# Substitutions in a nanobody directed at the PLEKHA1 PH domain

The target was the PH domain of human pleckstrin homology domain-containing family A member 1 (PLEKHA1).

Target sequence: QNRICGFLDIEENENSGKFLRRYFILDTREDSFVWYMDNPQNLPSGSSRVGAIKLTYISKVSDATKLRPKAEFCFVMNAGMRKYFLQANDQQDLVEWVNVLNKAIK

Starting nanobody, numbered sequentially along the chain: EVQLVESGGGLVQPGGSLRLSCAASGFTFSSYAMSWVRQAPGKGLEWIGRIRTGGMTYYNPSLESLVTISRDNSKNTLYLQMNSLRAEDTATYYCARVLDSESNGIDGLDYWGQGTTVTVSS

Here is the predicted structure of the unmutated complex.
């Protein structure tokens, strides 16, 4: 399984506390974690991705529930000098996203 | 009694798009991961993907550019969006409930729908 997808909420402006819903694609063959405004299948042809991180740039992914107690099902990716906080949609998916991302960055 | 009913199949031209639906009843849909599987005429079953209760989705690498799986837990409905269809995508498409999420492909699926047929032809 080398493509894992789903909606996550992301704090796009670091430390803003404002989480926005984006469609994420984890693609280990492309060494990438990218996100769009919606599933690209629902976007006009040629729509730009909102953001992207090469997996080699991510040093750690961990549960962030204690760091962001107001954000349900929250995890954090350390990428270079920046931390990206994301929310999964339930506890099971929080655990699984953290697991698959850590496997992909090893 | 668990029931899964697929709909939305039919004839579509190459390069076209189609959205299949699977109406679920008889169980708590929001508590189960779900899968799509297809079977081309004269071929074996081919797993398409699995969607978890929160929407996290795994795809068969050979089909990942073709398909998108989604769900609406409030409507007890599973969806399969297919784009850029080709003749080789002609198949019966099945919705199935996941019993064992650690099993790959079709072995962990306990209840299946009757299927809906998609024909890709000019």
């Amino acid at each position: 399984q080398n493509r894992i997808c789903g909606f996550l909420d992301i704090e796009e402006n670091e430390n803003s506390g404002k989480f926005l819903r984006r469609y994420f694609i984890l693609d280990t063959r492309e060494d990438s974690f990218v996100w769009y405004m919606d599933n690209p299948q629902n976007l006009p042809s040629g729509s730009s991705r909102v953001g992207a991180i090469k997996l080699t740039y991510i040093s750690k992914v961990s549960d962030a529930t204690k760091l962001r107690p107001k954000a349900e099902f929250c995890f954090v990716m350390n990428a270079g000098m920046r931390k990206y906080f994301l929310q999964a949609n339930d506890q099971q998916d929080l655990v699984e996203w953290v697991n698959v991302l850590n496997k992909a960055i090893k | 009694e668990v029931q899964l009913v697929e709909s939305g199949g039919g004839l579509v031209q190459p390069g076209g798009s189609l959205r299949l639906s699977c109406a679920a009843s008889g169980f708590t849909f929001s508590s189960y991961a779900m899968s799509w599987v297809r079977q081309a005429p004269g071929k074996g079953l081919e797993w398409i993907g699995r969607i978890r209760t929160g929407g996290m989705t795994y795809y068969n690498p050979s089909l990942e550019s073709l398909v998108t799986i989604s769900r609406d837990n409030s409507k007890n409905t599973l969806y399969l969006q297919m784009n850029s269809l080709r003749a080789e995508d002609t198949a019966t498409y099945y919705c199935a409930r996941v019993l064992d999420s650690e099993s790959n492909g079709i072995d962990g699926l306990d209840y299946w729908g009757q299927g809906t047929t998609v024909t890709v032809s000019s």

All structures and binding outcomes described here were predicted by computation, and none was measured in an assay.

## CDR2 against the target's Glu96 helix

In trial 1, the CDR2 substitution Y58F was predicted to be severely damaging relative to the starting design, which served as the first baseline. Binder Tyr58 had rested against target Ile4 and Glu96 and hydrogen-bonded to the latter. The variant could not be placed reliably on the target. Phenylalanine lacks only the hydroxyl, so that bond probably mattered in this setting.

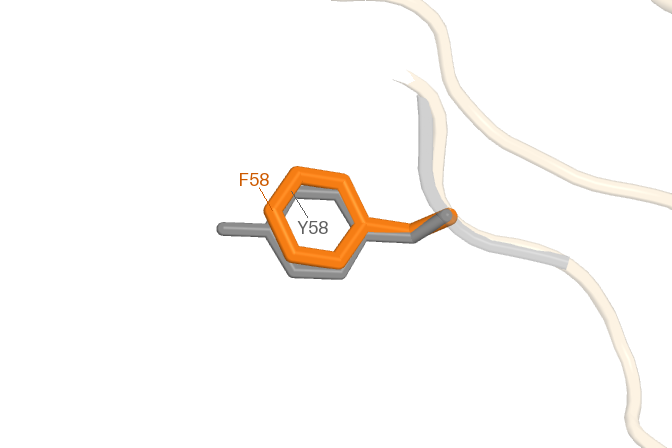
Close-up of Y58F, with the old side chain gray, the new one orange and target residues, in views that include them, blue. Dashes in these pictures mark polar contacts in a single prediction; some don't hold up in repeat predictions, and the text doesn't count them.

Trial 2 combined R52N, M56R, T57V and Y58F, and predicted affinity fell sharply. No dependable binding mode emerged. The set removed the salt bridge from binder Arg52 to target Asp93 and put a charge where binder Met56 had met the hydrophobic target residues Ile4, Trp97 and Val100. Either could have hurt, although Y58F alone had already caused a large loss.

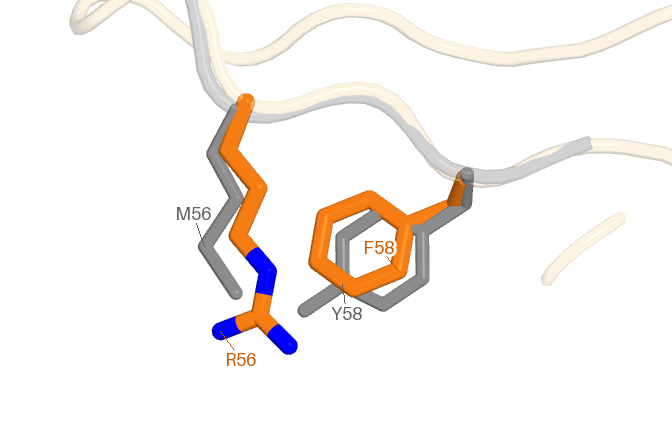
Close-up of M56R and Y58F, with the baseline superimposed on the variant.

In trial 3, G54Y, T57M, Y58N and N104W gave a far lower predicted affinity. The variant's contacts were too uncertain to interpret. In the baseline, the backbone of binder Gly54 hydrogen-bonded to target Asn89 and Asp90. Added bulk there and loss of the binder's Tyr58 ring were both plausible causes.

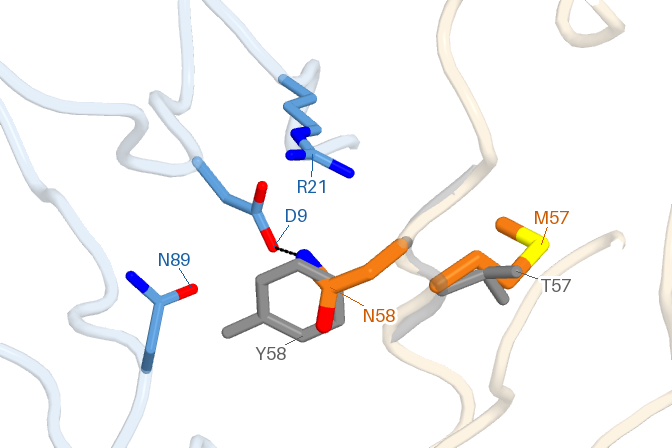
Y58N and T57M, with the baseline overlaid on the variant and target Asp9, Arg21 and Asn89 drawn.

Trial 4 paired M56N with Y59Q and was predicted to be strongly damaging. Binder Met56 had lain among target Ile4, Asp93, Glu96, Trp97 and Val100, and binder Tyr59 against target Cys5. Polar amides presumably replaced this packing poorly, but the model offered no reliable complex to inspect. The starting design remained the baseline.

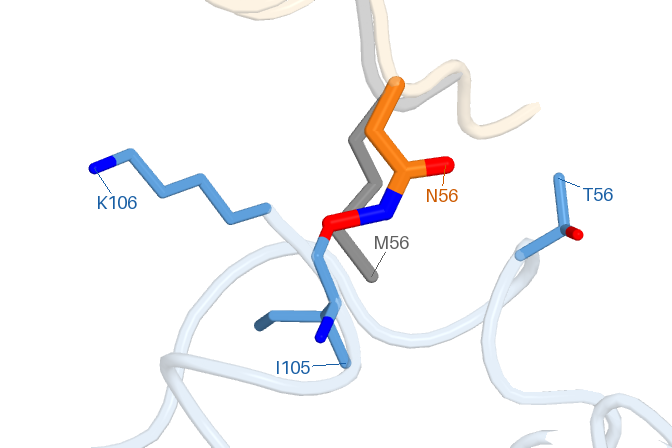
M56N, with the baseline overlaid on the variant and target Thr56, Ile105 and Lys106 drawn.

## The target's Cys5 strand and the binder's CDR3

With T57I in trial 5, predicted affinity rose slightly, and the variant became the baseline. Binder residue 57 kept its main-chain hydrogen bond to the backbone of target Cys5, while the backbone of binder Gly54 gained a bond to target Asp93. Isoleucine, like threonine, is β-branched and favors an extended backbone, which may have suited pairing with the target strand.

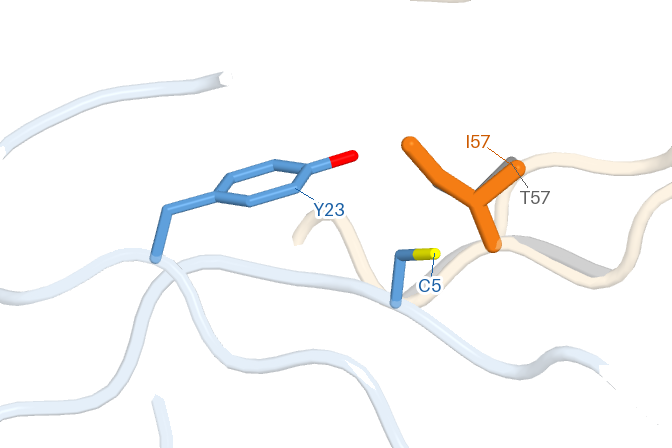
T57I beside target Cys5 and Tyr23.

Trial 6 introduced E102F in CDR3, which was predicted to be tolerated, with essentially no change in affinity. Neither side chain made a lasting contact with the target. Elsewhere, binder Val67 and Thr68 gained hydrogen bonds to target Gln41 and Asn39, respectively, while binder Glu64 lost its salt bridge to target Arg29. The substitution was not carried forward from this trial.

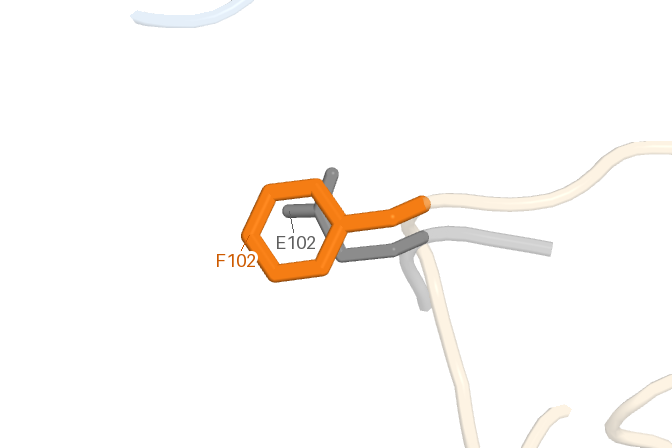
Close-up of E102F in the binder.

In trial 7, T53S, Y58A, E102W and I106V lowered predicted affinity greatly. The complex was no longer well defined. Binder residues 102 and 106 had made no persistent contacts, whereas binder Thr53 had hydrogen-bonded to target Asp90 and Gln92. Y58A was the likeliest cause, since alanine could reproduce neither the tyrosine's packing nor its bond to target Glu96, but it was not tested alone.

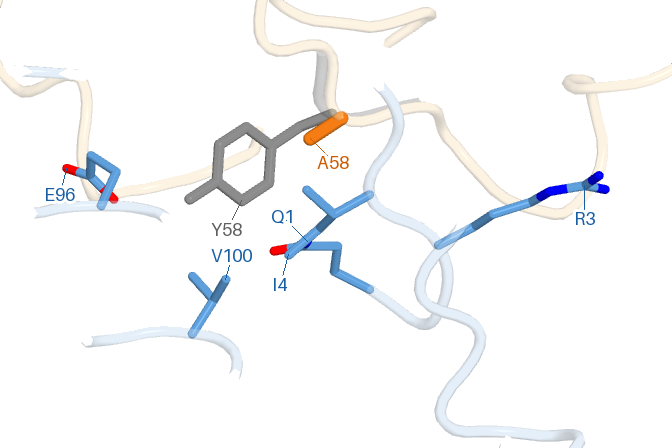
Y58A with target Gln1, Arg3, Ile4, Glu96 and Val100.

## The target's Asn89–Asp90 loop and Ile4–Trp97 patch

Trial 8 tested G54Y alone, and predicted affinity fell steeply. The backbone of binder Gly54 had hydrogen-bonded to target Asn89, Asp90 and Asp93, and the variant found no convincing position. Glycine permits close approach and unusual backbone angles, either of which tyrosine may have prevented.

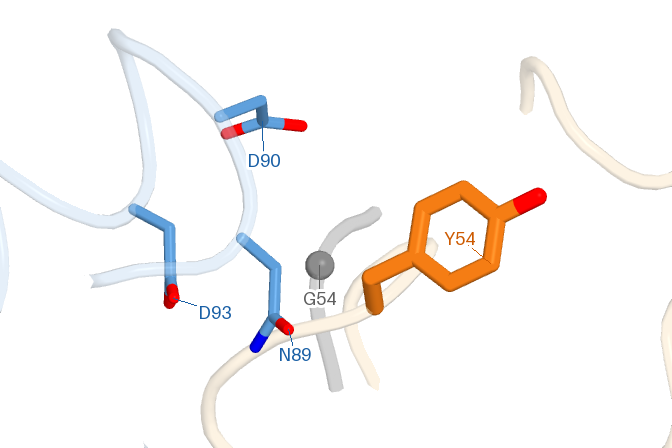
G54Y with target Asn89, Asp90 and Asp93.

M56W, in trial 9, was predicted to be highly damaging. The flexible methionine had fitted against target Ile4 and the helix bearing Trp97, with its backbone bonded to target Asp93. The rigid indole was probably too large for this space, although the modelled complex was too uncertain to establish a clash.

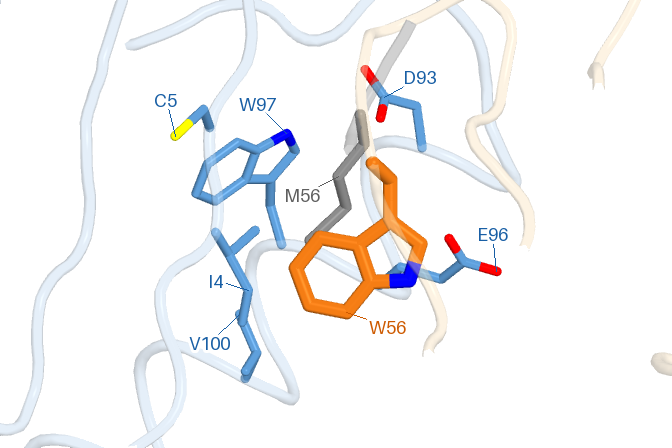
M56W with target Ile4, Cys5, Asp93, Glu96, Trp97 and Val100.

Trial 10 combined R52D and G54H, and predicted affinity was much lower. No trustworthy arrangement was obtained. Aspartate put a negative charge where binder Arg52 had met the acidic target residues Asp93 and Glu96, while histidine added bulk at the binder's closely apposed Gly54. Repulsion and crowding may both have contributed.

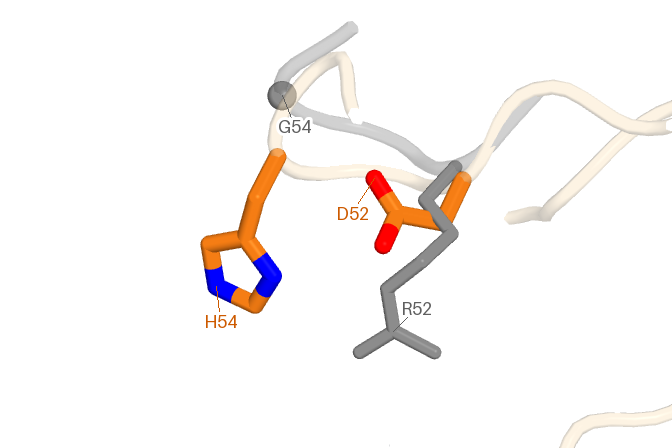
Close-up of R52D and G54H, with the baseline superimposed on the variant.

In trial 11, M56S caused a large fall in predicted affinity. The binder's placement became uncertain, probably because serine was too small and polar to cover target Ile4 and Trp97. Taken with M56W, this suggested a need for a hydrophobic side chain of intermediate size.

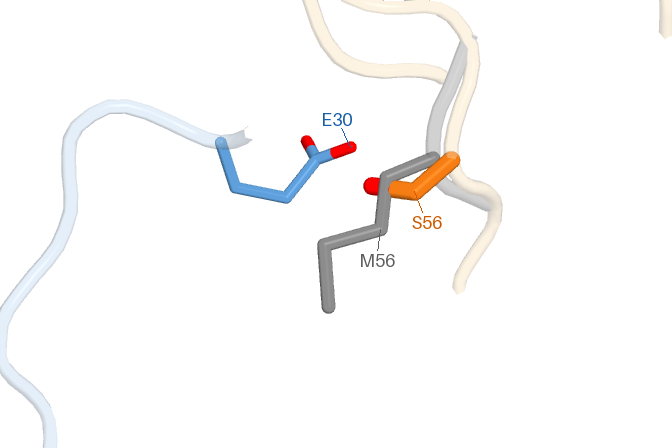
M56S, with the baseline overlaid on the variant and target Glu30 drawn.

Trial 12 combined R52G, M56L, Y58I and E102F. Predicted affinity rose, and all four substitutions joined T57I in the baseline. Binder Leu56 retained packing with target Ile4, Glu96 and Trp97, and binder Ile58 lay against target Ile4 without the former bond to Glu96. Binder Phe102 only grazed target Val95 and Asn99.

Target Asp93 lost its salt bridge to binder residue 52 and its bonds to the backbone of binder residues 54 and 56, but binder Arg50 gained a salt bridge to target Glu96. Removing the Arg52 side chain may have given Arg50 access to that glutamate, making the Tyr58 hydroxyl dispensable. No single substitution could be credited.

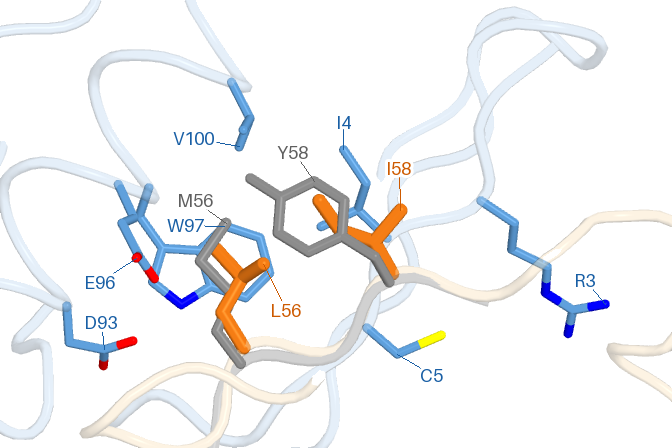
M56L and Y58I among target residues including Ile4, Asp93, Glu96, Trp97 and Val100.

In trial 13, I58Y with S101N was predicted to be damaging, and the pair was not kept. Binder Tyr58 contacted target Asn2, Ile4 and Val100 but did not recover its hydrogen bond to Glu96. Binder Asn101 bonded to target Gln92, whereas serine had only brushed target Glu96. Binder Pro61 lost contact with target Gln1, but the contact changes were mostly gains and did not readily explain the decline.

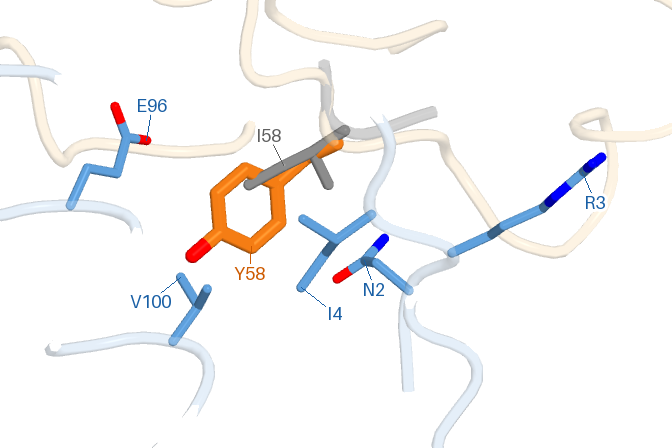
I58Y with target Asn2, Arg3, Ile4, Glu96 and Val100.

Trial 14 tested G54H alone and gave a far lower predicted affinity. Binder Gly54 had still been bonded through its backbone to target Asn89, and the variant could not be positioned with confidence. As with tyrosine, a ring appeared not to fit beside this target loop.

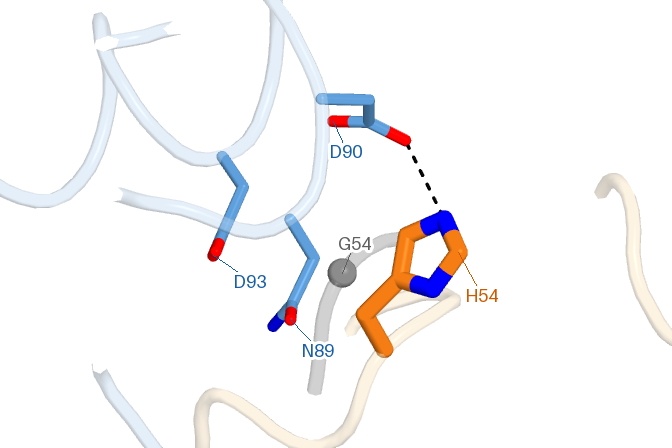
G54H with target Asn89, Asp90 and Asp93.

## CDR2 and CDR3 across the target's helix and strand

In trial 15, T53S with N104T was predicted to be advantageous, and both entered the baseline. Binder Ser53 preserved the hydrogen bond to target Asp90, and binder residue 104 had no lasting contact before or after. Binder Phe102 now settled against target Asn99. A small adjustment of the loops may have been responsible, but the effects of the two substitutions were not separated.

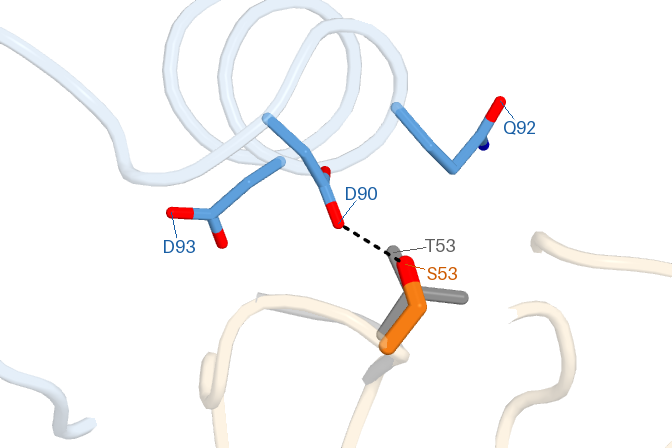
T53S with target Asp90, Gln92 and Asp93.

Trial 16 paired G52T with I106V, and predicted affinity fell sharply. Binder Thr52 and the Leu56 backbone gained hydrogen bonds to target Asp93, while binder residue 106 still made no steady contact. However, the salt bridge from binder Arg50 to target Glu96 disappeared, as did the packing of binder Ile58 and Tyr59 against target Ile4 and Cys5. Threonine may have drawn CDR2 toward Asp93 at the expense of more valuable interactions.

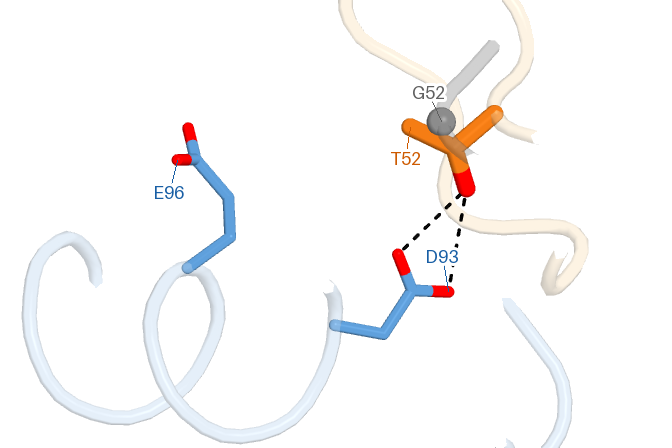
G52T with target Asp93 and Glu96.

I57F, in trial 17, was predicted to be severely damaging. The main-chain bond to target Cys5 survived. Binder Glu64 switched its salt bridge from target Arg29 to Arg3, which binder Tyr59 also contacted, and target Gln92 bonded to binder Ser53 instead of Ser101. The larger side chain, lacking β-branching, may have shifted the binder, although these exchanges did not clearly account for so large a loss.

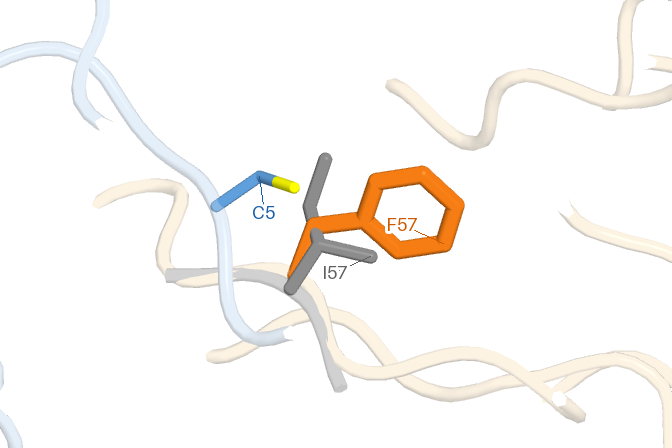
I57F beside target Cys5.

In trial 18, L56M, I58L, S101D and G105S gave a much lower predicted affinity. Binder residues 56 and 58 kept their hydrophobic contacts. Binder Ser101 had been hydrogen-bonded to target Gln92, whereas Asp101 lay near the like charge of target Glu96. Binder Phe102 lost its packing with target Glu96 and Asn99, as did binder Tyr59 with target Cys5. Repulsion of CDR3 from the helix was a plausible cause, though not an isolated one.

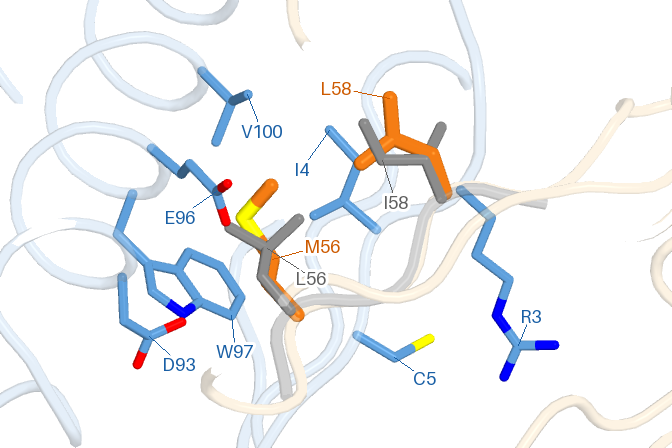
L56M and I58L among target residues including Ile4, Glu96, Trp97 and Val100.

Trial 19 combined L56I, I58Y, S101L and F102E. The set was predicted to be tolerated, with affinity about level, and the baseline was retained. Binder Ile56 packed as leucine had and added a backbone bond to target Asp93. Binder Tyr58 contacted target Ile4 and Val100 and, unlike in trial 13, hydrogen-bonded to Glu96. These gains may have offset losses in CDR3, where Leu101 touched target Gln92 without a hydrogen bond and Glu102 no longer engaged the helix.

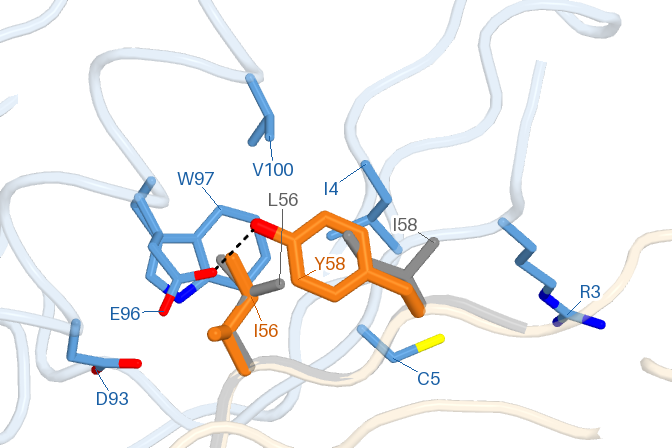
L56I and I58Y among target residues including Ile4, Asp93, Glu96, Trp97 and Val100.

## The interface as a whole

The best design was that of trial 15, with a far higher predicted affinity than the starting nanobody and a confidently modelled interface. It carried R52G, T53S, M56L, T57I, Y58I, E102F and N104T.

Final sequence: EVQLVESGGGLVQPGGSLRLSCAASGFTFSSYAMSWVRQAPGKGLEWIGRIGSGGLIIYNPSLESLVTISRDNSKNTLYLQMNSLRAEDTATYYCARVLDSFSTGIDGLDYWGQGTTVTVSS

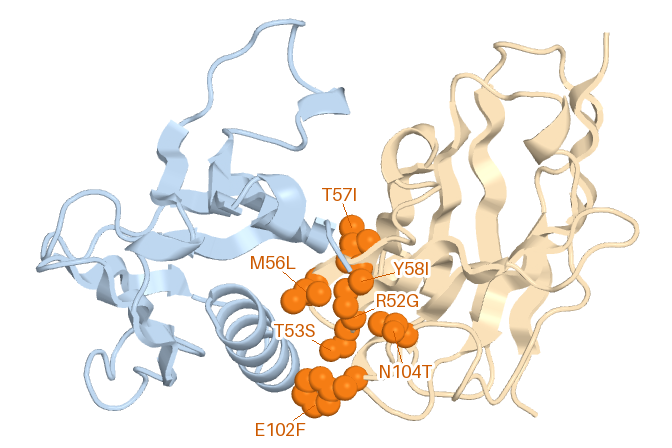
The whole final complex, with the target pale blue, the binder pale orange and side chains that differ from the start as orange spheres.

The predictions favored an interface carried mainly by CDR2. Binder position 56 suited a medium-sized hydrophobic residue against target Ile4 and Trp97: leucine, or in some settings methionine or isoleucine. Isoleucine was slightly preferred to threonine at binder position 57, whose backbone paired with target Cys5 next to the packing of binder Tyr59. Binder position 58 covered target Ile4 with either isoleucine or a tyrosine able to bond to target Glu96. The target's Asn89–Asp90 loop was best met by binder Gly54 and a small hydroxyl residue at 53, while glycine at 52 accompanied the salt bridge from binder Arg50 to target Glu96.

Around this core, binder Ser101 bonded to target Gln92, and binder Phe102 lay along target Val95, Glu96 and Asn99, although E102F alone had brought no predicted gain. Framework residues Glu64 and Thr68 engaged target Arg29 and Gln41, respectively.

In the binder, the predictions disfavored rings at 54, tryptophan or serine at 56, phenylalanine at 57 and, in the starting design, removal of the Tyr58 hydroxyl. On the weaker evidence of combined substitutions, they also argued against threonine in place of Gly52, and against acidic residues at 52 or 101, which faced the already acidic surface of the target helix.